Target, a Gcp-like domain-containing protein from Porphyromonadaceae: MLTLGISTSSGQFALILGEDNHLIFDSTNYKNSSELSEMLSYGLDLCNKNIADIKHIIVDIGPGGTSRVRTGISFANSLSYSLDIPVCPVSSMELAGIDAYDKYKLPVVSTVKSIKGNAYTGFYDNNKIVTIKYGKIEDTVPEMVKDVNSFSVVGFHRDQIINMSSMKNRTIVDSHLFFGNAKIFAEKSELFFDRGLKFPIFAQPITEETL

Starting minibinder, 94 residues: MKSENKKVKILLRYLLLAVAKILKGNQEAVLDVLKVYEELVKDSKSYEDYEEIAKKIKKVMKKYKVDTSEVMKLLMKNFEEINKAIKKEMKKDE

Predicted complex (target, then binder):
Amino acid sequence: MLTLGISTSSGQFALILGEDNHLIFDSTNYKNSSELSEMLSYGLDLCNKNIADIKHIIVDIGPGGTSRVRTGISFANSLSYSLDIPVCPVSSMELAGIDAYDKYKLPVVSTVKSIKGNAYTGFYDNNKIVTIKYGKIEDTVPEMVKDVNSFSVVGFHRDQIINMSSMKNRTIVDSHLFFGNAKIFAEKSELFFDRGLKFPIFAQPITEETL
Amino acid sequence: MKSENKKVKILLRYLLLAVAKILKGNQEAVLDVLKVYEELVKDSKSYEDYEEIAKKIKKVMKKYKVDTSEVMKLLMKNFEEINKAIKKEMKKDE
Repeated sequence: MLTLGISTSSGQFALILGEDNHLIFDSTNYKNSSELSEMLSYGLDLCNKNIADIKHIIVDIGPGGTSRVRTGISFANSLSYSLDIPVCPVSSMELAGIDAYDKYKLPVVSTVKSIKGNAYTGFYDNNKIVTIKYGKIEDTVPEMVKDVNSFSVVGFHRDQIINMSSMKNRTIVDSHLFFGNAKIFAEKSELFFDRGLKFPIFAQPITEETL
Repeated sequence: MKSENKKVKILLRYLLLAVAKILKGNQEAVLDVLKVYEELVKDSKSYEDYEEIAKKIKKVMKKYKVDTSEVMKLLMKNFEEINKAIKKEMKKDE
């Protein structure tokens, strides 16, 4: 079963092809074009696959750069409508959580910087995103981790969280990640299939207003 | 962006997607449409830019012999959803 993954919230734009939980194409291996259609064409050709073989699209819905997230979501929704295939939304924070949990087997706190000193903060535990909040990390992080003694951190505020005075009695693992790796959309694609959306319902970005 | 241009952008978006849906069995055609679509969704477009995109859509339709009446049928089928999308996008910028 051919799966298309799209993550544009952070770092390089990533277009991912997966087959039966195996990564077969990762656009981040190329210095490349930010043009998603060209990467899709190249990946399909390289892998001897047809666009009609795609059965699911998995898309990163942020939080992240607003214009970047909307570009990826628009591409995924458009292809979903055109091919009559589901689009499966995954937050950038769930992606970060899965990535860091695989490495450290701890709950994960991830952050994305926003305006006026605010941040999106996500808490991943028990194989799911538990909550996403918007605000100052000094307020959101202590509340999210009140019931855990150990966790790993991903994202912009890793150093700030590690050095936060309210956290000095906690065991905090620095993941050294700014964001989760989109290859997870291929390697763990089955986690996302049951959330598939089809026209007239489209994937929507996570914004402050949606939280 | 002015509200007239935003409405045109949304209508061209759905026109392009209708063409792609008609041609979904043809990989070359779908990829050609997606390339025009990526150009359309870029920010800060003028009316002249939308005229150029409309020409590119016509070119794709000619290349793949897309029947104009079939396109119009799909647009009418999805008329309510298209109007909702226009309202939603217009409201965000106000």

The site is mostly helical. Binder helix 2 lies against target Leu36, Ser37, Leu40, Ile51 and Phe75, helix 1 meets target Ser78 and Tyr81, and helix 4 reaches the target loop carrying Phe199. All structures and outcomes here are computed, not measured. Each mutant is compared with the parent sequence, meaning the best design so far.

Glu38His, in helix 2, gives a poorer predicted binder. The glutamate hydrogen bonds to the backbone of target Leu36 and Ser37 and to the Ser37 hydroxyl. Histidine probably cannot replace a carboxylate there, though the mutant has no reliable placement to inspect.

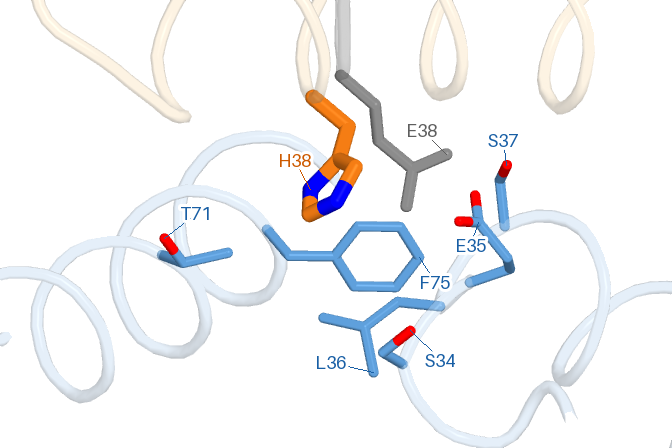
Glu38His near target Leu36 and Ser37, with the old side chain gray, the new one orange and target residues blue. Here and below, any dashes link polar atoms that lie close in one sampled model; the text goes by what most predictions agree on, which may be fewer bonds.

Leu17Asp with Ala20Gln, both in helix 1, greatly reduces predicted binding. Binder Leu17 rests against target Ser78 and Tyr81, while Ala20 grazes target Ser82. The new arrangement is uncertain; a buried charge or added bulk could be responsible.

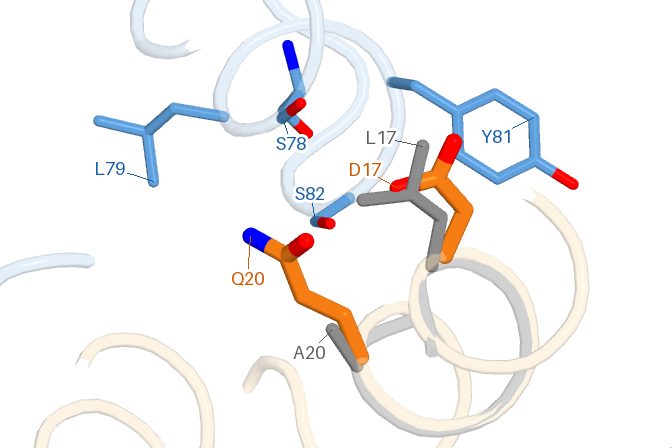
Leu17Asp and Ala20Gln, overlaid on the parent's pose, near target Ser78, Tyr81 and Ser82.

Gln27Lys, in helix 2, has a strongly negative predicted effect. Glutamine lies against target Asn50 and Ile51 and hydrogen bonds to the Ile51 backbone. The mutant cannot be placed confidently, which suggests that the amide matters.

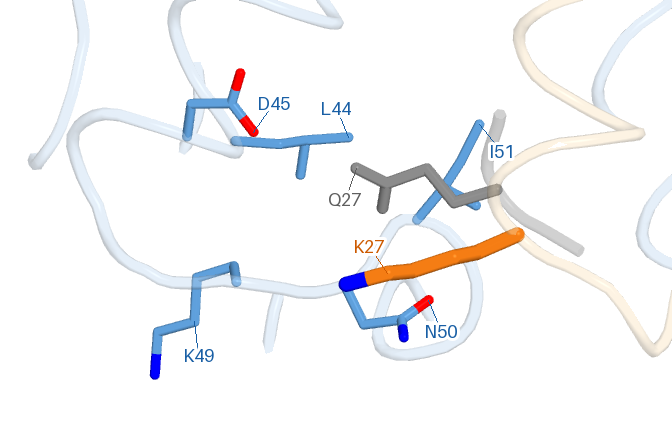
Gln27Lys beside target Asn50 and Ile51.

Leu17Met plus Gln27Met is expected to be a weaker binder. Methionine keeps binder position 17 hydrophobic but lacks the amide at 27. With two swaps and an unsettled pose, the cause stays open.

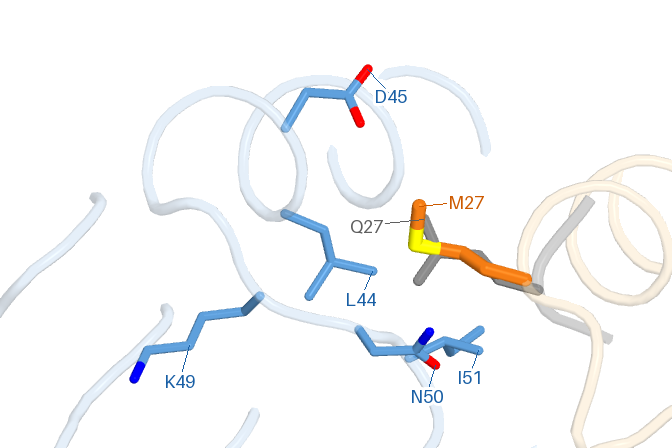
Gln27Met near target Leu44, Asn50 and Ile51.

Lys21Val with Asp43Gln makes a much poorer predicted binder. In helix 1, Lys21 lies along target Tyr81, hydrogen bonds to its backbone and forms a salt bridge with target Asp84. The binder's loop residue Asp43 has no steady partner. Valine's short reach is the likelier problem, but no dependable complex emerges.

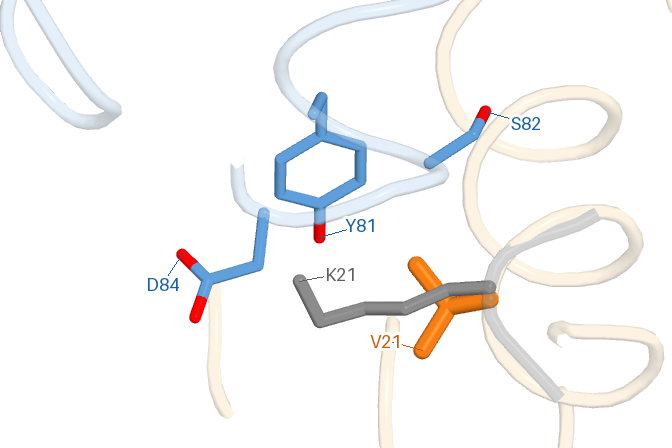
Lys21Val beside target Tyr81, Ser82 and Asp84.

For Gln27Thr with Glu38Tyr, predicted binding is sharply reduced. Both swaps replace side chains that hydrogen bond to target backbone. Threonine may be too short and tyrosine too bulky, although their placement is unresolved.

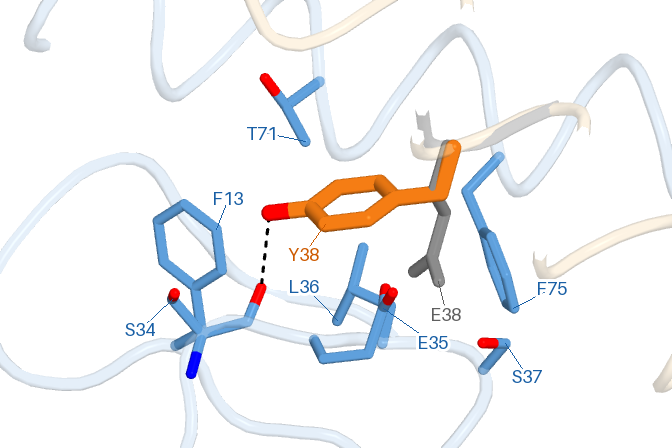
Glu38Tyr near target Leu36, Ser37 and Phe75.

Lys21Glu with Leu34Met is expected to be a far weaker binder. The first reverses the charge facing target Asp84, and the second reshapes a helix 2 contact with target Phe75. Either could hurt, and the pose is too doubtful to tell.

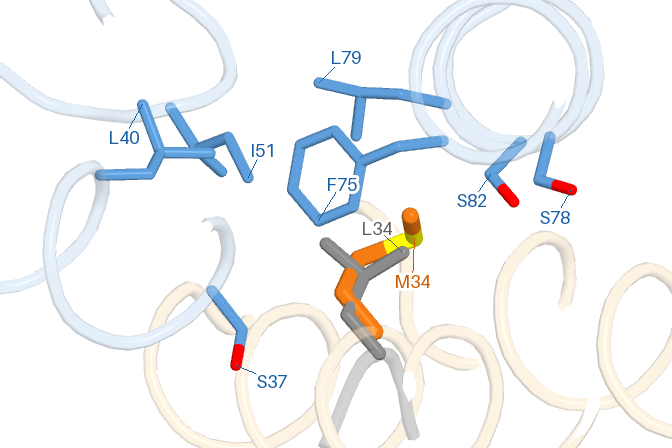
Leu34Met near target Phe75, Ser78 and Leu79.

The predicted effect of Glu38Lys is strongly negative. Binder Glu38 sits near target Glu35, so a positive charge looks attractive on paper, yet the mutant finds no convincing fit. The glutamate's hydrogen bonds apparently outweigh that repulsion.

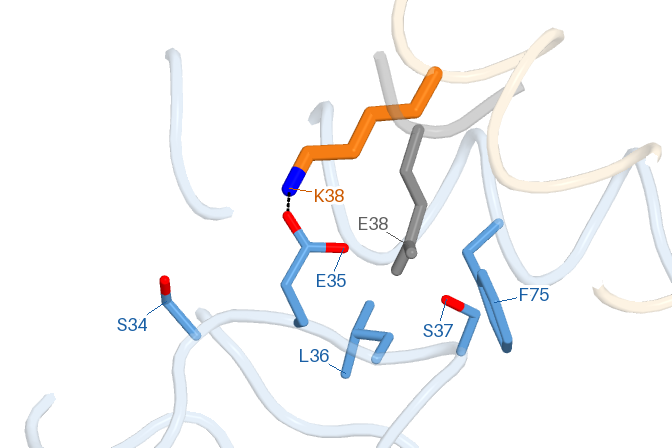
Glu38Lys beside target Glu35, Leu36 and Ser37.

Lys35Arg leaves predicted binding essentially unchanged and is not kept. This helix 2 lysine only brushes target Ser37, and arginine adds a glancing contact with target Ser41, consistent with a peripheral position.

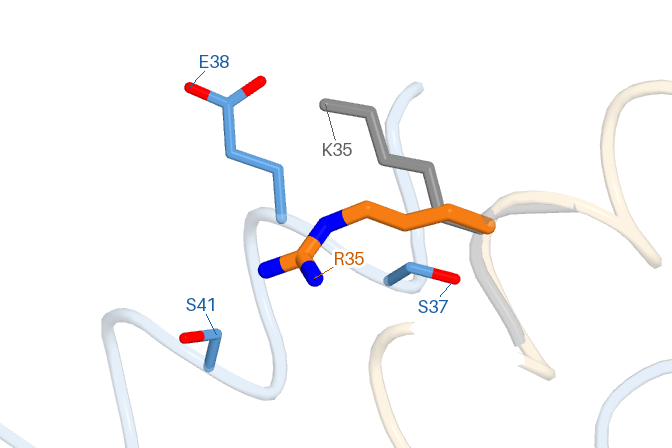
Lys35Arg near target Ser37, Glu38 and Ser41.

Leu31Arg with Lys92Thr gives a poorer predicted binder. Position 31, in helix 2, trades packing against target Leu40, Ser41 and Ile51 for a salt bridge to target Asp45. The loop swap at 92 removes a like charge near target Arg70. Better charge matching seemingly cannot repay the lost hydrophobic packing.

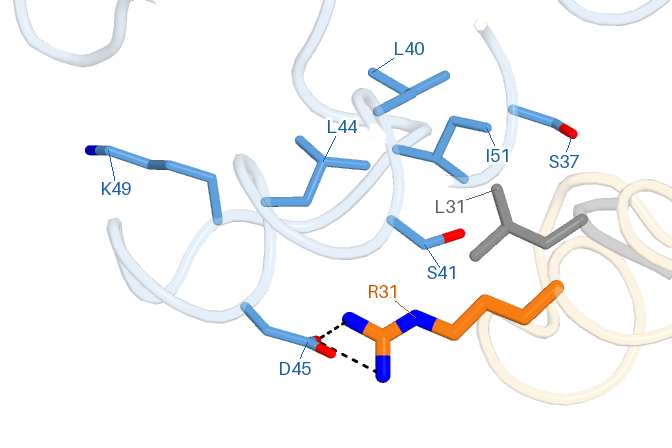
Leu31Arg among target Leu40, Ser41, Asp45 and Ile51.

Asn78Gln, in helix 4, gives a better predicted binder. Glutamine keeps the hydrogen bond to target Tyr81 and the contact with target Phe199, and now also lies against Tyr81, plausibly thanks to its extra methylene. Binder Leu17 and Lys21 gain contacts with target Ser82. This becomes the parent sequence.

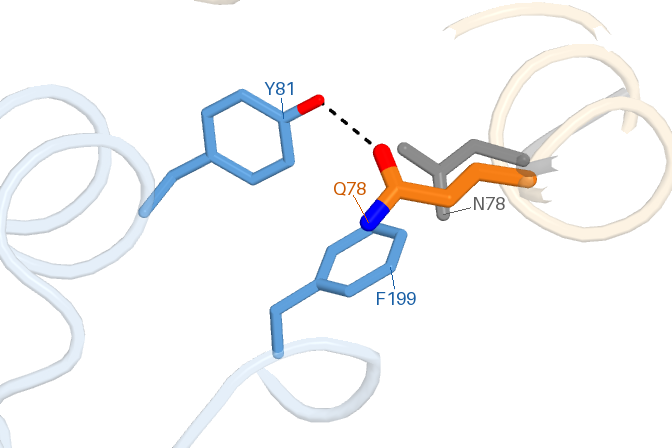
Asn78Gln beside target Tyr81 and Phe199.

With Tyr37Val and Lys92Ser, predicted binding is greatly improved. The helix 2 tyrosine hydrogen bonds to target Ser74 and Ser78, whereas valine simply sits against Ser74. Binder Arg13, in helix 1, now bonds to the Ser74 backbone and to Ser78, perhaps because valine leaves room. Binder position 92 only skims the target before and after, and the salt bridges from binder Lys21 and Lys24 to target Asp84 disappear. Neither swap is tested alone, and both join Gln78 in the parent sequence.

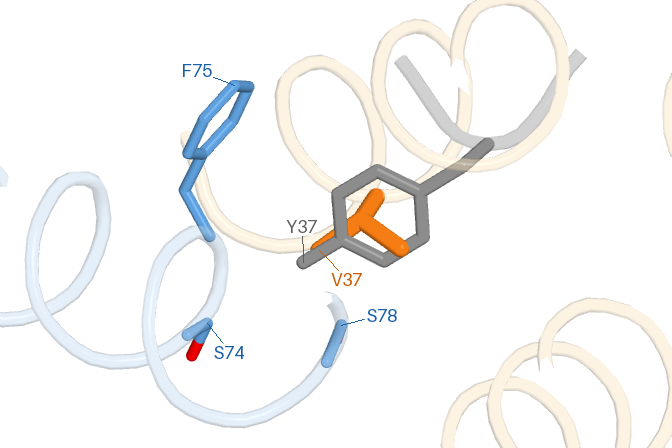
Tyr37Val near target Ser74, Phe75 and Ser78.

Arg13Gln with Gln27Ile is expected to be a much weaker binder. Position 13 loses its hydrogen bonds and hardly reaches target Ser74. Isoleucine touches target Asn50 and Ile51, but without the hydrogen bonds that Gln27 makes to both in this parent. Both losses may contribute.

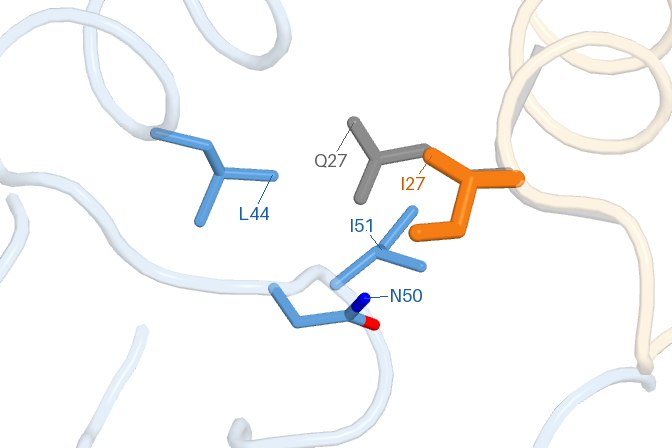
Gln27Ile, from the double mutant, near target Leu44, Asn50 and Ile51.

Gln27Ile alone also greatly reduces predicted binding, so the Arg13 swap is not needed for a large loss. Packing against target Ile51 survives while the hydrogen bonds go. A need for the amide would fit the lysine, methionine and threonine mutants too.

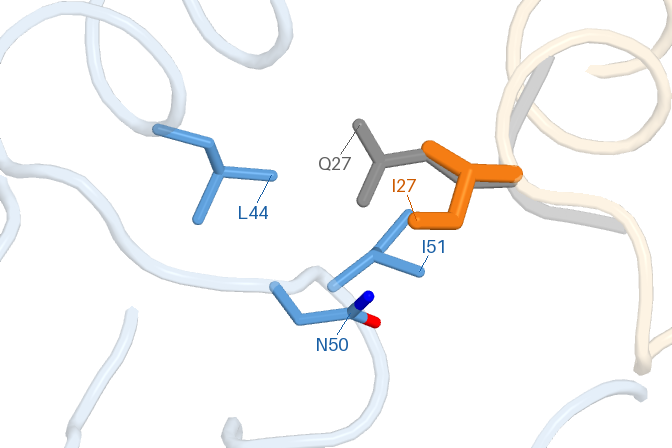
Gln27Ile alone, near target Leu44, Asn50 and Ile51.

Leu31Asp yields a far poorer predicted binder. Leucine covers target Leu40 and Ile51, where a short carboxylate would presumably shed water with little in return. The mutant's position on the target is unclear.

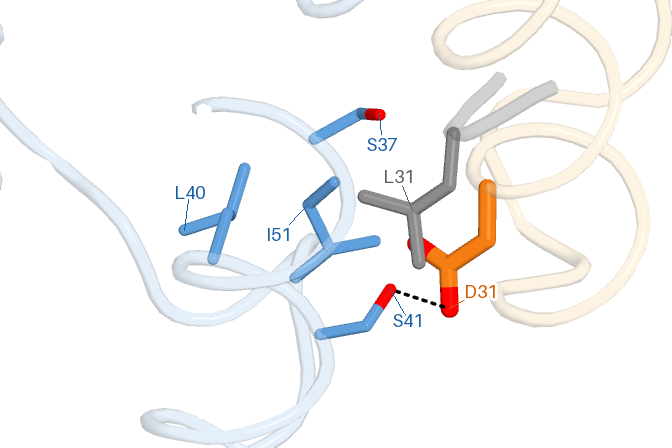
Leu31Asp near target Leu40, Ser41 and Ile51.

Val30Lys, in helix 2, has a large negative predicted effect. Lysine keeps valine's contact with target Ile51, reaches target Leu83 and hydrogen bonds to target Ser82. However, binder Arg13 loses its hydrogen bonds. That loss, or partial burial of the new charge, may outweigh the gains.

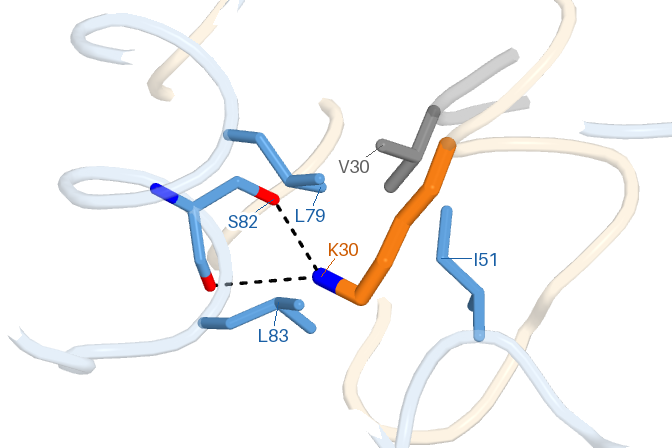
Val30Lys among target Ile51, Ser82 and Leu83.

Predicted binding is about the same for Val41Asn with Asp93Glu, so the parent sequence stands. In helix 2, asparagine keeps valine's packing against target Arg70 and Thr71 and adds hydrogen bonds to target Ser67 and Ser74. Binder Glu89 loses its own bond to Ser74, possibly offsetting this. Either acid at binder loop position 93 pairs with target Arg70.

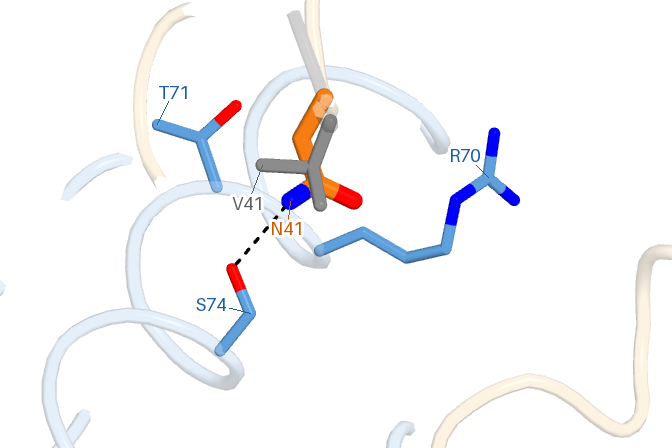
Val41Asn beside target Arg70, Thr71 and Ser74.

Lys21Tyr with Leu34Trp is a much poorer predicted binder. In the parent, Leu34 nestles among target Phe75, Ser78 and Leu79, and binder Lys21 bonds to the target Tyr81 backbone. The large rings may not fit, but no trustworthy pose shows this.

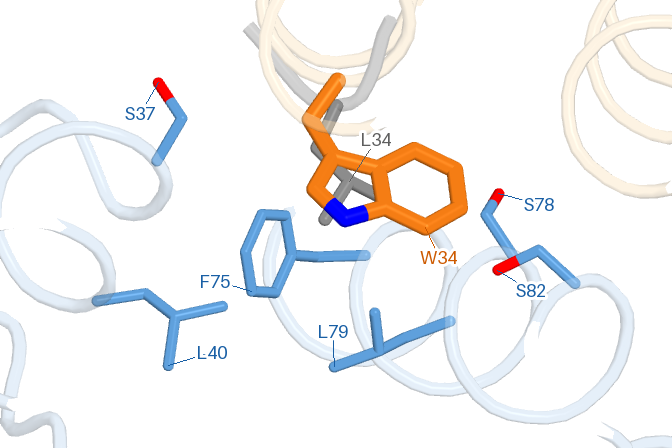
Leu34Trp near target Phe75, Ser78 and Leu79.

The best design carries Tyr37Val, Asn78Gln and Lys92Ser. It is a far better predicted binder than the start, with a confidently modelled interface.

Final sequence: MKSENKKVKILLRYLLLAVAKILKGNQEAVLDVLKVVEELVKDSKSYEDYEEIAKKIKKVMKKYKVDTSEVMKLLMKQFEEINKAIKKEMKSDE

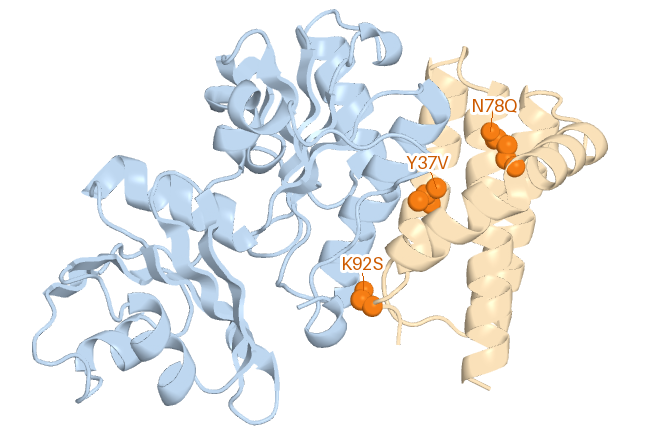
The final complex, with the target pale blue, the binder pale orange, and Tyr37Val, Asn78Gln and Lys92Ser as orange spheres.

Against this target, the predictions favor medium-sized hydrophobic side chains at binder Leu17, Val30, Leu31 and Leu34, covering target Leu40, Ile51, Phe75 and Tyr81. On either side of the helix 2 patch, they favor binder Gln27 and Glu38 for hydrogen bonding to target backbone. Binder Arg13 and Lys21 supply long donors, and Gln78 suits target Tyr81 better than asparagine does. Binder Val37 and Ser92 are favored as a pair, while positions 35, 41 and 93 tolerate the swaps tried.

The predictions argue against charges in the hydrophobic patch and against replacing binder Gln27 or Glu38. Changes at binder 17, 21 and 34 also look risky, though they are tested only in double mutants. A new salt bridge appears to be a poor trade for close packing or a well-placed hydrogen bond.